Q: What is the target?

A: It is an SRPBCC domain-containing protein from Streptomycetaceae, possibly just one domain of it. All structures and binding changes here come from computational prediction, not laboratory measurement.

Q: The target's sequence is MTKPLRYTVTIAASPKQVWDTLTTSEGTKATLFGCLIESSFAVGSRVDFVGYGPDGERIVQVYGDIEVFDPLKEFTYVQHPGAAHNEKHAETSCRMAHRLTPRGDSTELELTVDQWSDGNPAYEHAASSYPESDYLKGIKAQAETLAS

The starting design, a 93-residue minibinder, is SKLKELRKRLKELMLKIIDELFDDPDVDNEEIKELFDEYEDDEEESIEAAAKVFFALMDKMKKSKNPNAKKLYKEVKNSPLYREALFASGTLF

Predicted complex (target, then binder):
Amino acid sequence: MTKPLRYTVTIAASPKQVWDTLTTSEGTKATLFGCLIESSFAVGSRVDFVGYGPDGERIVQVYGDIEVFDPLKEFTYVQHPGAAHNEKHAETSCRMAHRLTPRGDSTELELTVDQWSDGNPAYEHAASSYPESDYLKGIKAQAETLAS
Amino acid sequence: SKLKELRKRLKELMLKIIDELFDDPDVDNEEIKELFDEYEDDEEESIEAAAKVFFALMDKMKKSKNPNAKKLYKEVKNSPLYREALFASGTLF
Repeated sequence: MTKPLRYTVTIAASPKQVWDTLTTSEGTKATLFGCLIESSFAVGSRVDFVGYGPDGERIVQVYGDIEVFDPLKEFTYVQHPGAAHNEKHAETSCRMAHRLTPRGDSTELELTVDQWSDGNPAYEHAASSYPESDYLKGIKAQAETLAS
Repeated sequence: SKLKELRKRLKELMLKIIDELFDDPDVDNEEIKELFDEYEDDEEESIEAAAKVFFALMDKMKKSKNPNAKKLYKEVKNSPLYREALFASGTLF
């Protein structure tokens, strides 16, 4: 039985600097293995995390269905593996909820990961490493670089 | 196909990891056998089953005090194949 995983990290950067790390290609290139982020950011639209193969072919590495886009406050999407990586991508998912709270000169980032699909291979990996997250460590490092 | 090639490369890497861990006193060999048997029993030979076992083996290397296991952990974690497994699971943790 899967359980929601809740992460909290304090980042020595403004809410805008954390937000830009999550929502711009400069941010996602630094935190997501070089992926660009492509989206209208409209609720109900997709967000695509895109890489390019050696021949320049566009590859959606991971995609999300946006549930919340509240600038500087919340970015929430249901995340799937890209079709190039997983034939069962449509049924493999979890919800990624990023929430920002100003804390003086810093920002608190809360990530909740829940609504895990049955048999999602990412759950056991995430749960065994909890509360550590390379993803959140990368976000903190990049946002603090922007602040420096 | 690219998915078949990924599964083949993951299996080869898993076998290398299992070989390193088999003599590791910090690792329960029965758990390793159960993990790999679960993968081999998967009739679809799915990327999901391969990724599940792969990540479990990564966790055992991370927790081992054996210097050879720690070295292999770093090598695998920094490889393109680790990134491919993360994308295949739909997670970036």

Where does it sit?

A: The binder's fifth helix and tail lie against target L32, F33, C35, Q61 and H85. Its third helix runs past target N86, K88, P121 and H125, while its first and fourth helices add salt bridges. Each mutant is compared with the parent, meaning the best design so far, and mutations always refer to the binder.

Q: Does the E48R mutant bind more tightly than the parent?

A: No, predicted binding is weaker. E48, in the third helix, hydrogen-bonds to target N86 and rests against K88 and P121. Arginine only grazes target G119 and P121, perhaps because it is too long and shares the charge of K88. The parent stays.

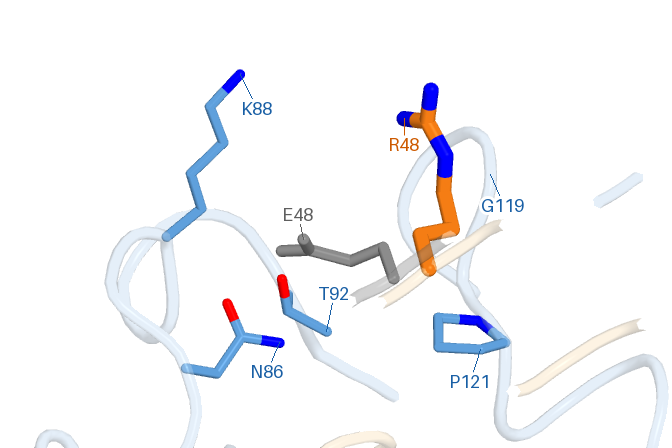
E48R near target N86, K88 and P121, with the old side chain gray, the new one orange and target residues blue. In every panel, a dashed line is a polar contact in that particular model; the discussion ignores those that don't recur across predictions.

Q: Should I prioritize D59N with L92E?

A: No, predicted binding falls sharply. D59, in the third helix, only brushes target S128, while L92 in the tail lies against target L32 and F33. A charge on that greasy patch is a plausible cause, but the mutant has no reliable pose to inspect.

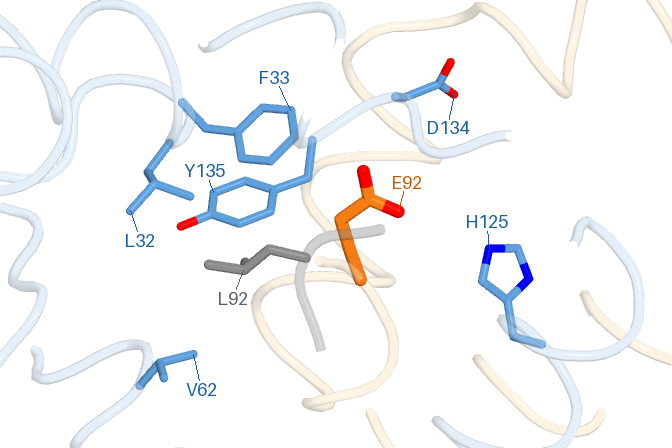
L92E with target L32, F33 and V62.

Q: Does E48D with F93D reduce binding?

A: Yes, greatly, in the prediction. The pair shortens the acid that reaches target N86 and removes the terminal ring nestled among target M96, V113, W116, A126 and Y135. The model cannot place this mutant with confidence, and either mutation could be responsible.

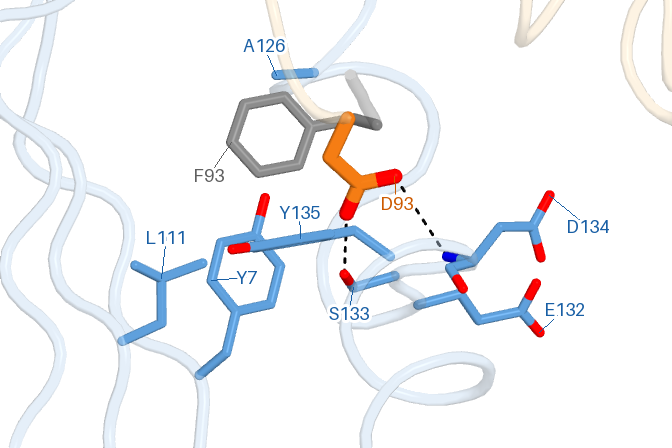
F93D with target A126, S133, D134 and Y135.

Q: What happens if we go with E48D and G90I?

A: Predicted binding gets much weaker, and the binder sits differently. G90, in the tail, makes a backbone hydrogen bond to target Q79; isoleucine instead meets target C35, Q61 and V62. D48 ends up near the like charge of target D134. The tail may lack room for a branched side chain in its original position.

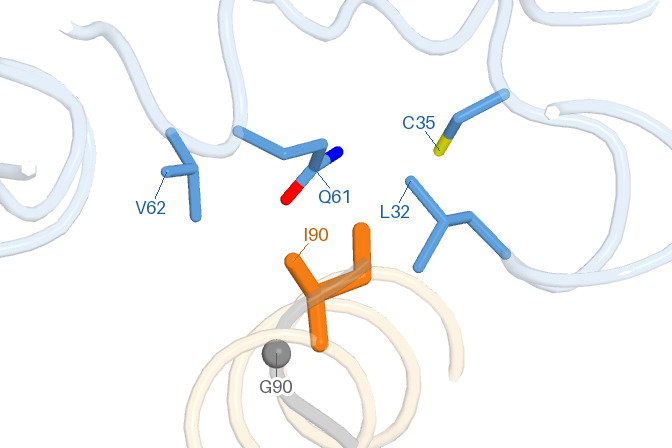
G90I with target L32, C35, Q61 and V62, the old binder overlaid on the new pose.

Q: After L3M and K52Q, does the binder attach better?

A: No, it is predicted to attach about as before. In the first helix, methionine keeps leucine's contacts with target H85 and E87 and adds N86. Position 52, in the third helix, only skims target P121 either way. Both look like mild exchanges, and the parent stays.

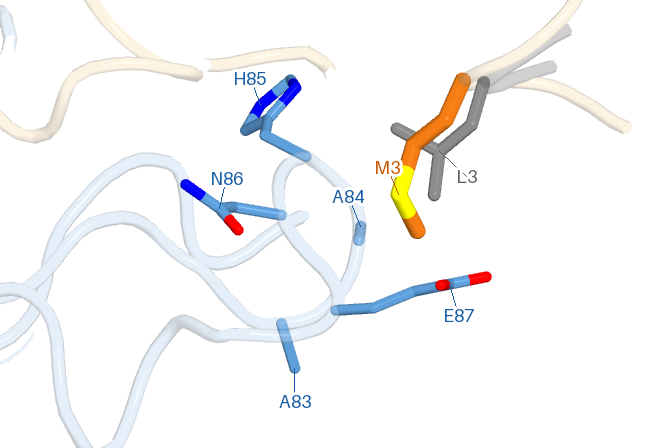
L3M with target H85, N86 and E87.

Q: E84Y with L92P: keep or toss?

A: Either, as predicted binding is about the same, so the parent stays. Tyrosine gives up the hydrogen bond from the fifth helix to target H85, suggesting that bond is dispensable. Proline leaves target L32 and F33 but finds M96, another nonpolar partner.

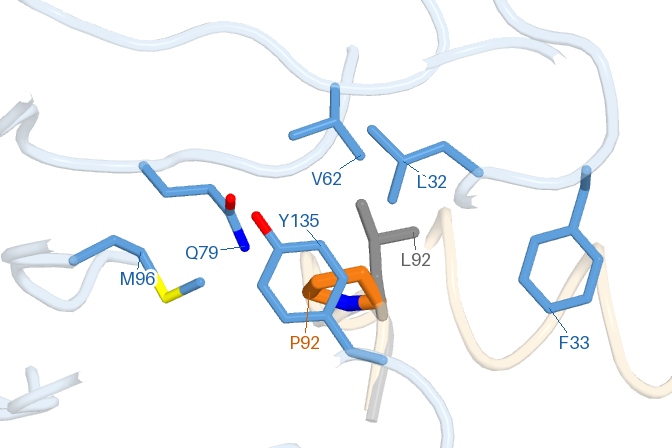
L92P with target L32, F33 and M96.

Q: Is F87S a tighter binder than the parent?

A: No, it is modelled as weaker. F87, in the fifth helix, spans target F33, C35, Q61 and H85. Serine hydrogen-bonds to Q61 and still touches H85, but cannot reach F33 or C35. The new bond apparently does not repay the lost nonpolar contact.

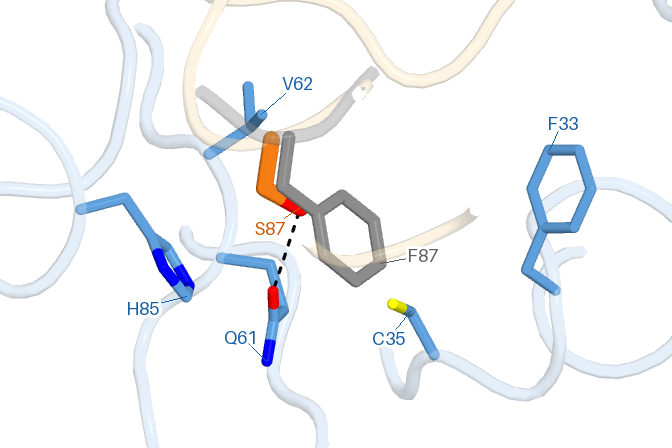
F87S with target F33, C35, Q61 and H85.

Q: Does K2L with G90F deserve priority?

A: No, expected binding drops steeply. Leucine loses the first helix's salt bridge to target E57. F90 touches a broad area including target Q79, H80, P81 and N120, but the backbone bond to Q79 goes, as do contacts from binder I47, E48 and A51. The ring may be levering the third helix away.

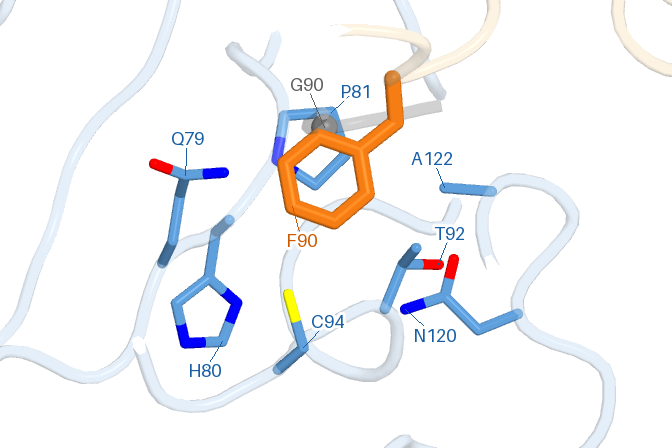
G90F with target Q79, H80, P81 and N120.

Q: Do K63D and R83K weaken binding?

A: Yes, the prediction is weaker. K63, in the third helix, brushes target S128, whereas aspartate finds no lasting partner. In the fifth helix, lysine lies against target F33 as arginine does, and binder E84 loses its bond to target H85. These small differences do not clearly explain the drop.

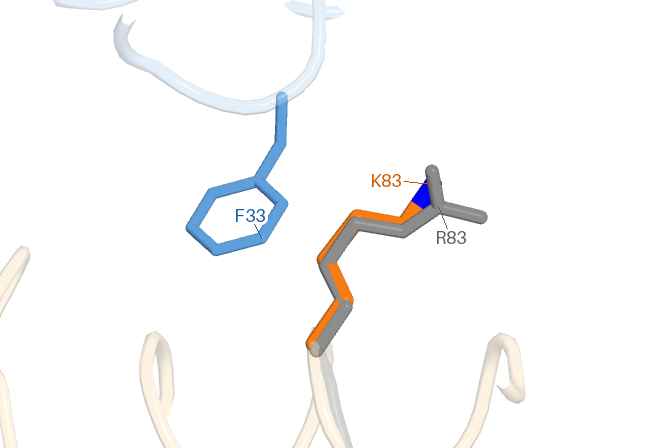
R83K with target F33.

Q: What happens with I47Q and E48L?

A: Computed binding gets weaker. In the third helix, glutamine keeps isoleucine's contact with target N86 and adds H85. Leucine touches only target P121 and cannot hydrogen-bond to N86. The salt bridges from binder E44 to target K88 and binder K62 to target E132 also vanish, so several losses may contribute.

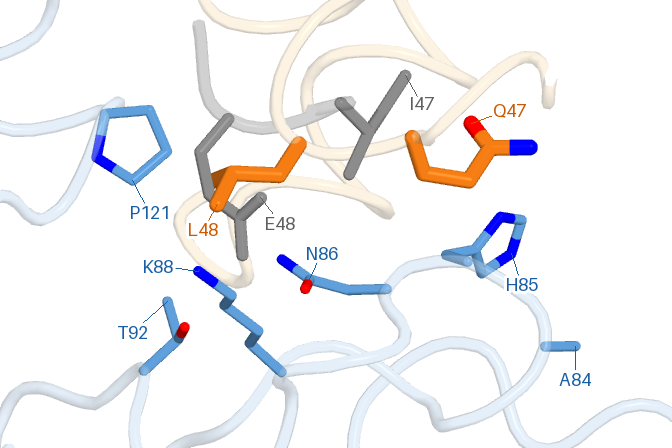
I47Q and E48L with target H85, N86, K88 and P121.

Q: Does the binder hold on better after K77R and F87V?

A: No, it is predicted to hold far less well. Arginine preserves the fourth helix's salt bridge to target D134. Valine, like serine, reaches target Q61 and H85 but misses F33 and C35, and binder K62 loses target E132. The smaller residue at 87 is the likelier cause, though it is not isolated.

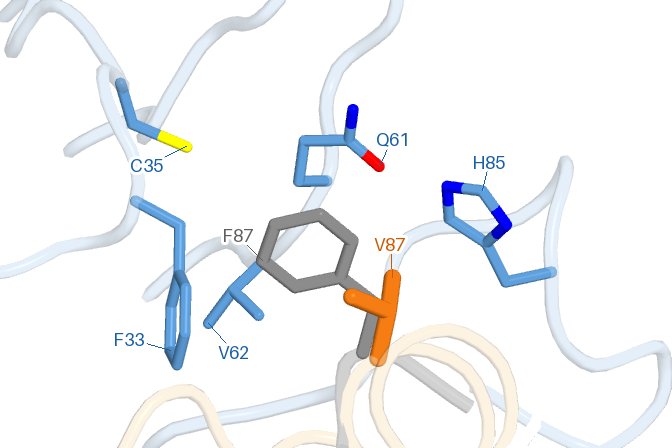
F87V with target F33, C35, Q61 and H85.

Q: L3F with E48Y: keep or toss?

A: Toss, since predicted binding worsens. F3 adds target A84 and N86 to leucine's contacts. Y48 hydrogen-bonds to the target backbone at D118, G119 and N120, but abandons N86 and K88, and binder A51 comes off target P121. The new contacts seem not to make up for the old ones.

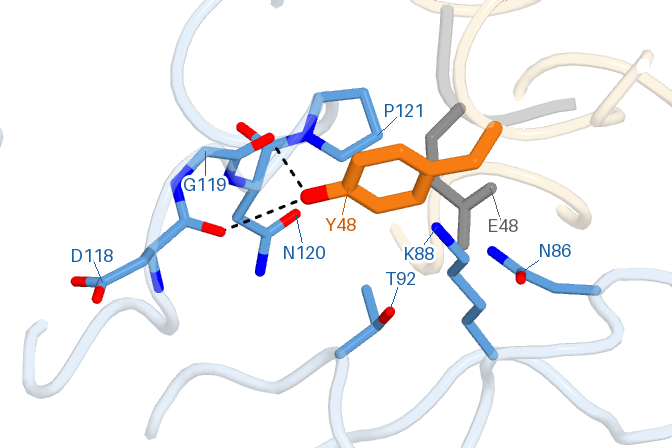
E48Y with target N86, K88, D118, G119 and N120.

Q: Does K77D with L86P bind more tightly?

A: No, predicted binding is far weaker, with no dependable pose. Aspartate replaces the lysine paired with target D134, inviting repulsion. Proline replaces a leucine resting against target F33 and could disrupt the fifth helix. Either might be enough.

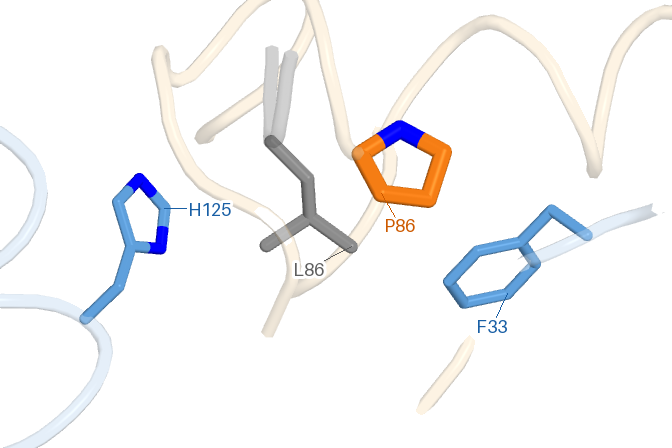
L86P with target F33 and H125.

Q: Should I prioritize F87I with S89A?

A: No, modelled binding falls. Isoleucine keeps target Q61 and H85 but loses F33 and C35. Alanine, at the end of the fifth helix, touches target P121 and A122 just as serine does. That suggests the missing ring matters more here.

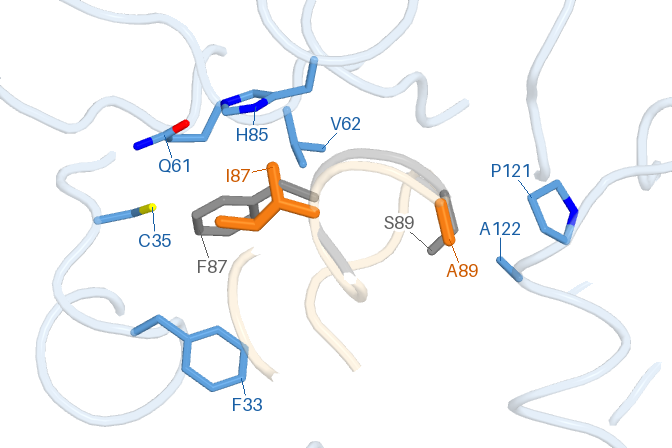
F87I and S89A with target F33, C35, Q61, H85, P121 and A122.

Q: Does L3E with S89A reduce binding?

A: No, it increases predicted binding, and this mutant becomes the parent. E3 keeps target H85, adds N86 and hydrogen-bonds to the backbone of E87, despite that residue's like charge. A89 keeps serine's partners, and binder L92 gains target F49. The backbone bond is a plausible benefit, but neither mutation is tested alone.

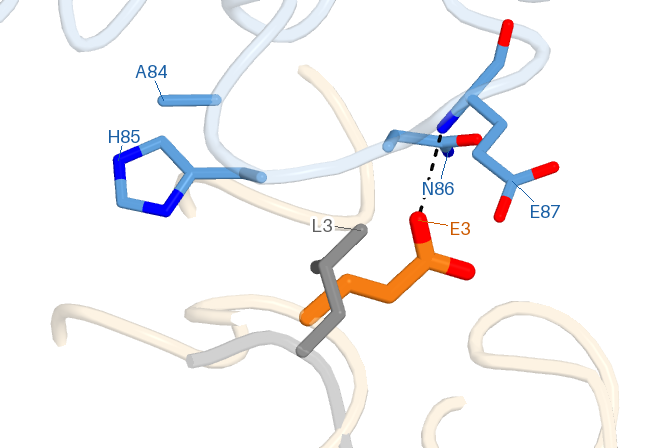
L3E with target H85, N86 and E87.

Q: What happens if we go with E48N?

A: Predicted binding improves, so E48N is carried forward in the new parent. Asparagine keeps the hydrogen bond to target N86 and the contact with P121, gives up K88, and gains a hydrogen bond to T92. Binder K52 and F55 also settle against target E124. A compact, neutral amide seems to fit here, letting the third helix sit closer.

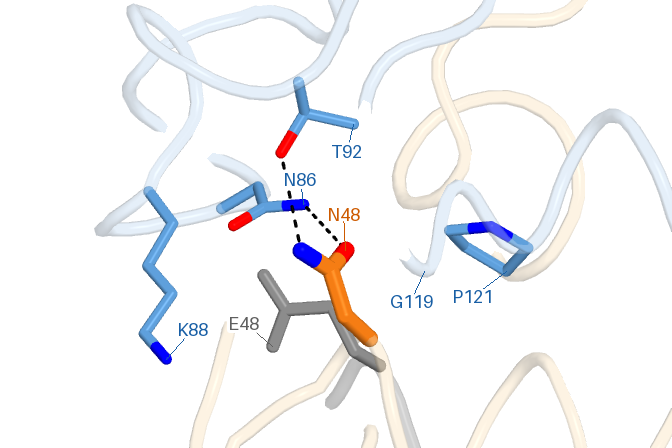
E48N with target N86, K88, T92 and P121.

Q: After D59N and F87I, does the binder attach better?

A: No, about as before in the model, so the parent stays. N59 touches target S128 just as aspartate does. I87 again loses target F33 and C35, but binder L92 now picks up F33. That may compensate, so the cost of losing the ring seems to depend on the surrounding design.

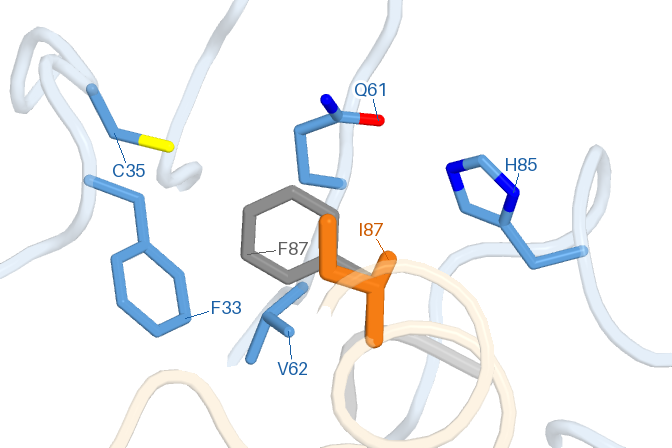
F87I with target F33, C35, Q61 and H85.

Q: L92F with F93D: keep or toss?

A: Keep, since predicted binding improves and this becomes the parent. F92 retains leucine's contacts with target L32, F49 and V62 and adds F33. In this parent, F93 touches only target A126 and Y135. D93 instead hydrogen-bonds to target S133 and the backbone of D134 and Y135, while its own backbone bonds to H125. Binder D59 also gains a hydrogen bond to H125. The mutations share the credit, but the earlier failure with E48D evidently does not rule out F93D.

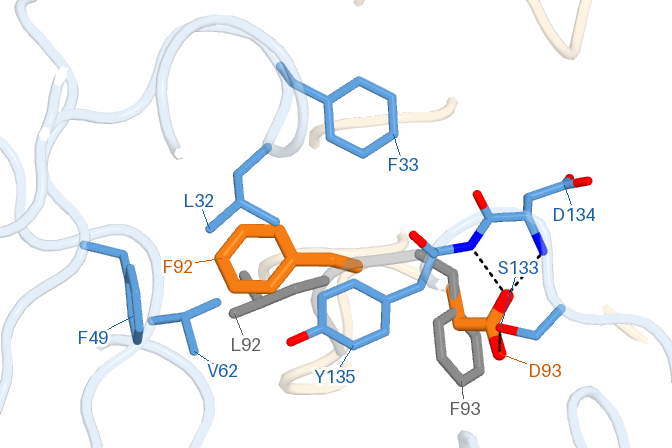
L92F and F93D with target L32, F33, F49, V62, S133, D134 and Y135.

Q: Which design is best overall?

A: The one carrying L3E, E48N, S89A, L92F and F93D. It is predicted to bind far better than the start, with a confidently modelled interface. Its sequence is SKEKELRKRLKELMLKIIDELFDDPDVDNEEIKELFDEYEDDEEESINAAAKVFFALMDKMKKSKNPNAKKLYKEVKNSPLYREALFAAGTFD

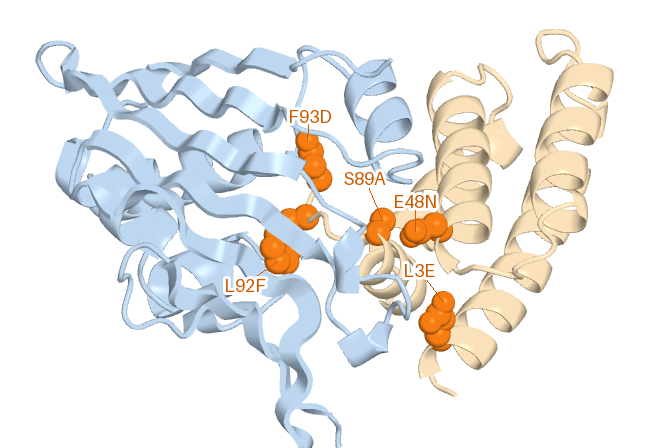
The final complex, with the target pale blue, the binder pale orange and the side chains that differ from the start as orange spheres.

Q: What does this target want from a binder?

A: The predictions favor nonpolar cover for target L32, F33, C35, F49 and V62, supplied by binder L86 and aromatic rings at 87 and 92. Around that patch they favor well-placed hydrogen bonds: asparagine at 48 for target N86 and T92, glutamate at 3 for the backbone of target E87, and, alongside F92, aspartate at 93 for target S133 to Y135. The best design also keeps alanine at 89 against target P121, glycine at 90 beside target Q79, and a positive residue at 77 facing target D134.

They disfavor arginine at 48, and shrinking F87 usually costs predicted binding. Other warnings are less certain because they come from paired mutations: aspartate, leucine or tyrosine at 48, bulk at 90, proline at 86, and an acid at 77 or 92.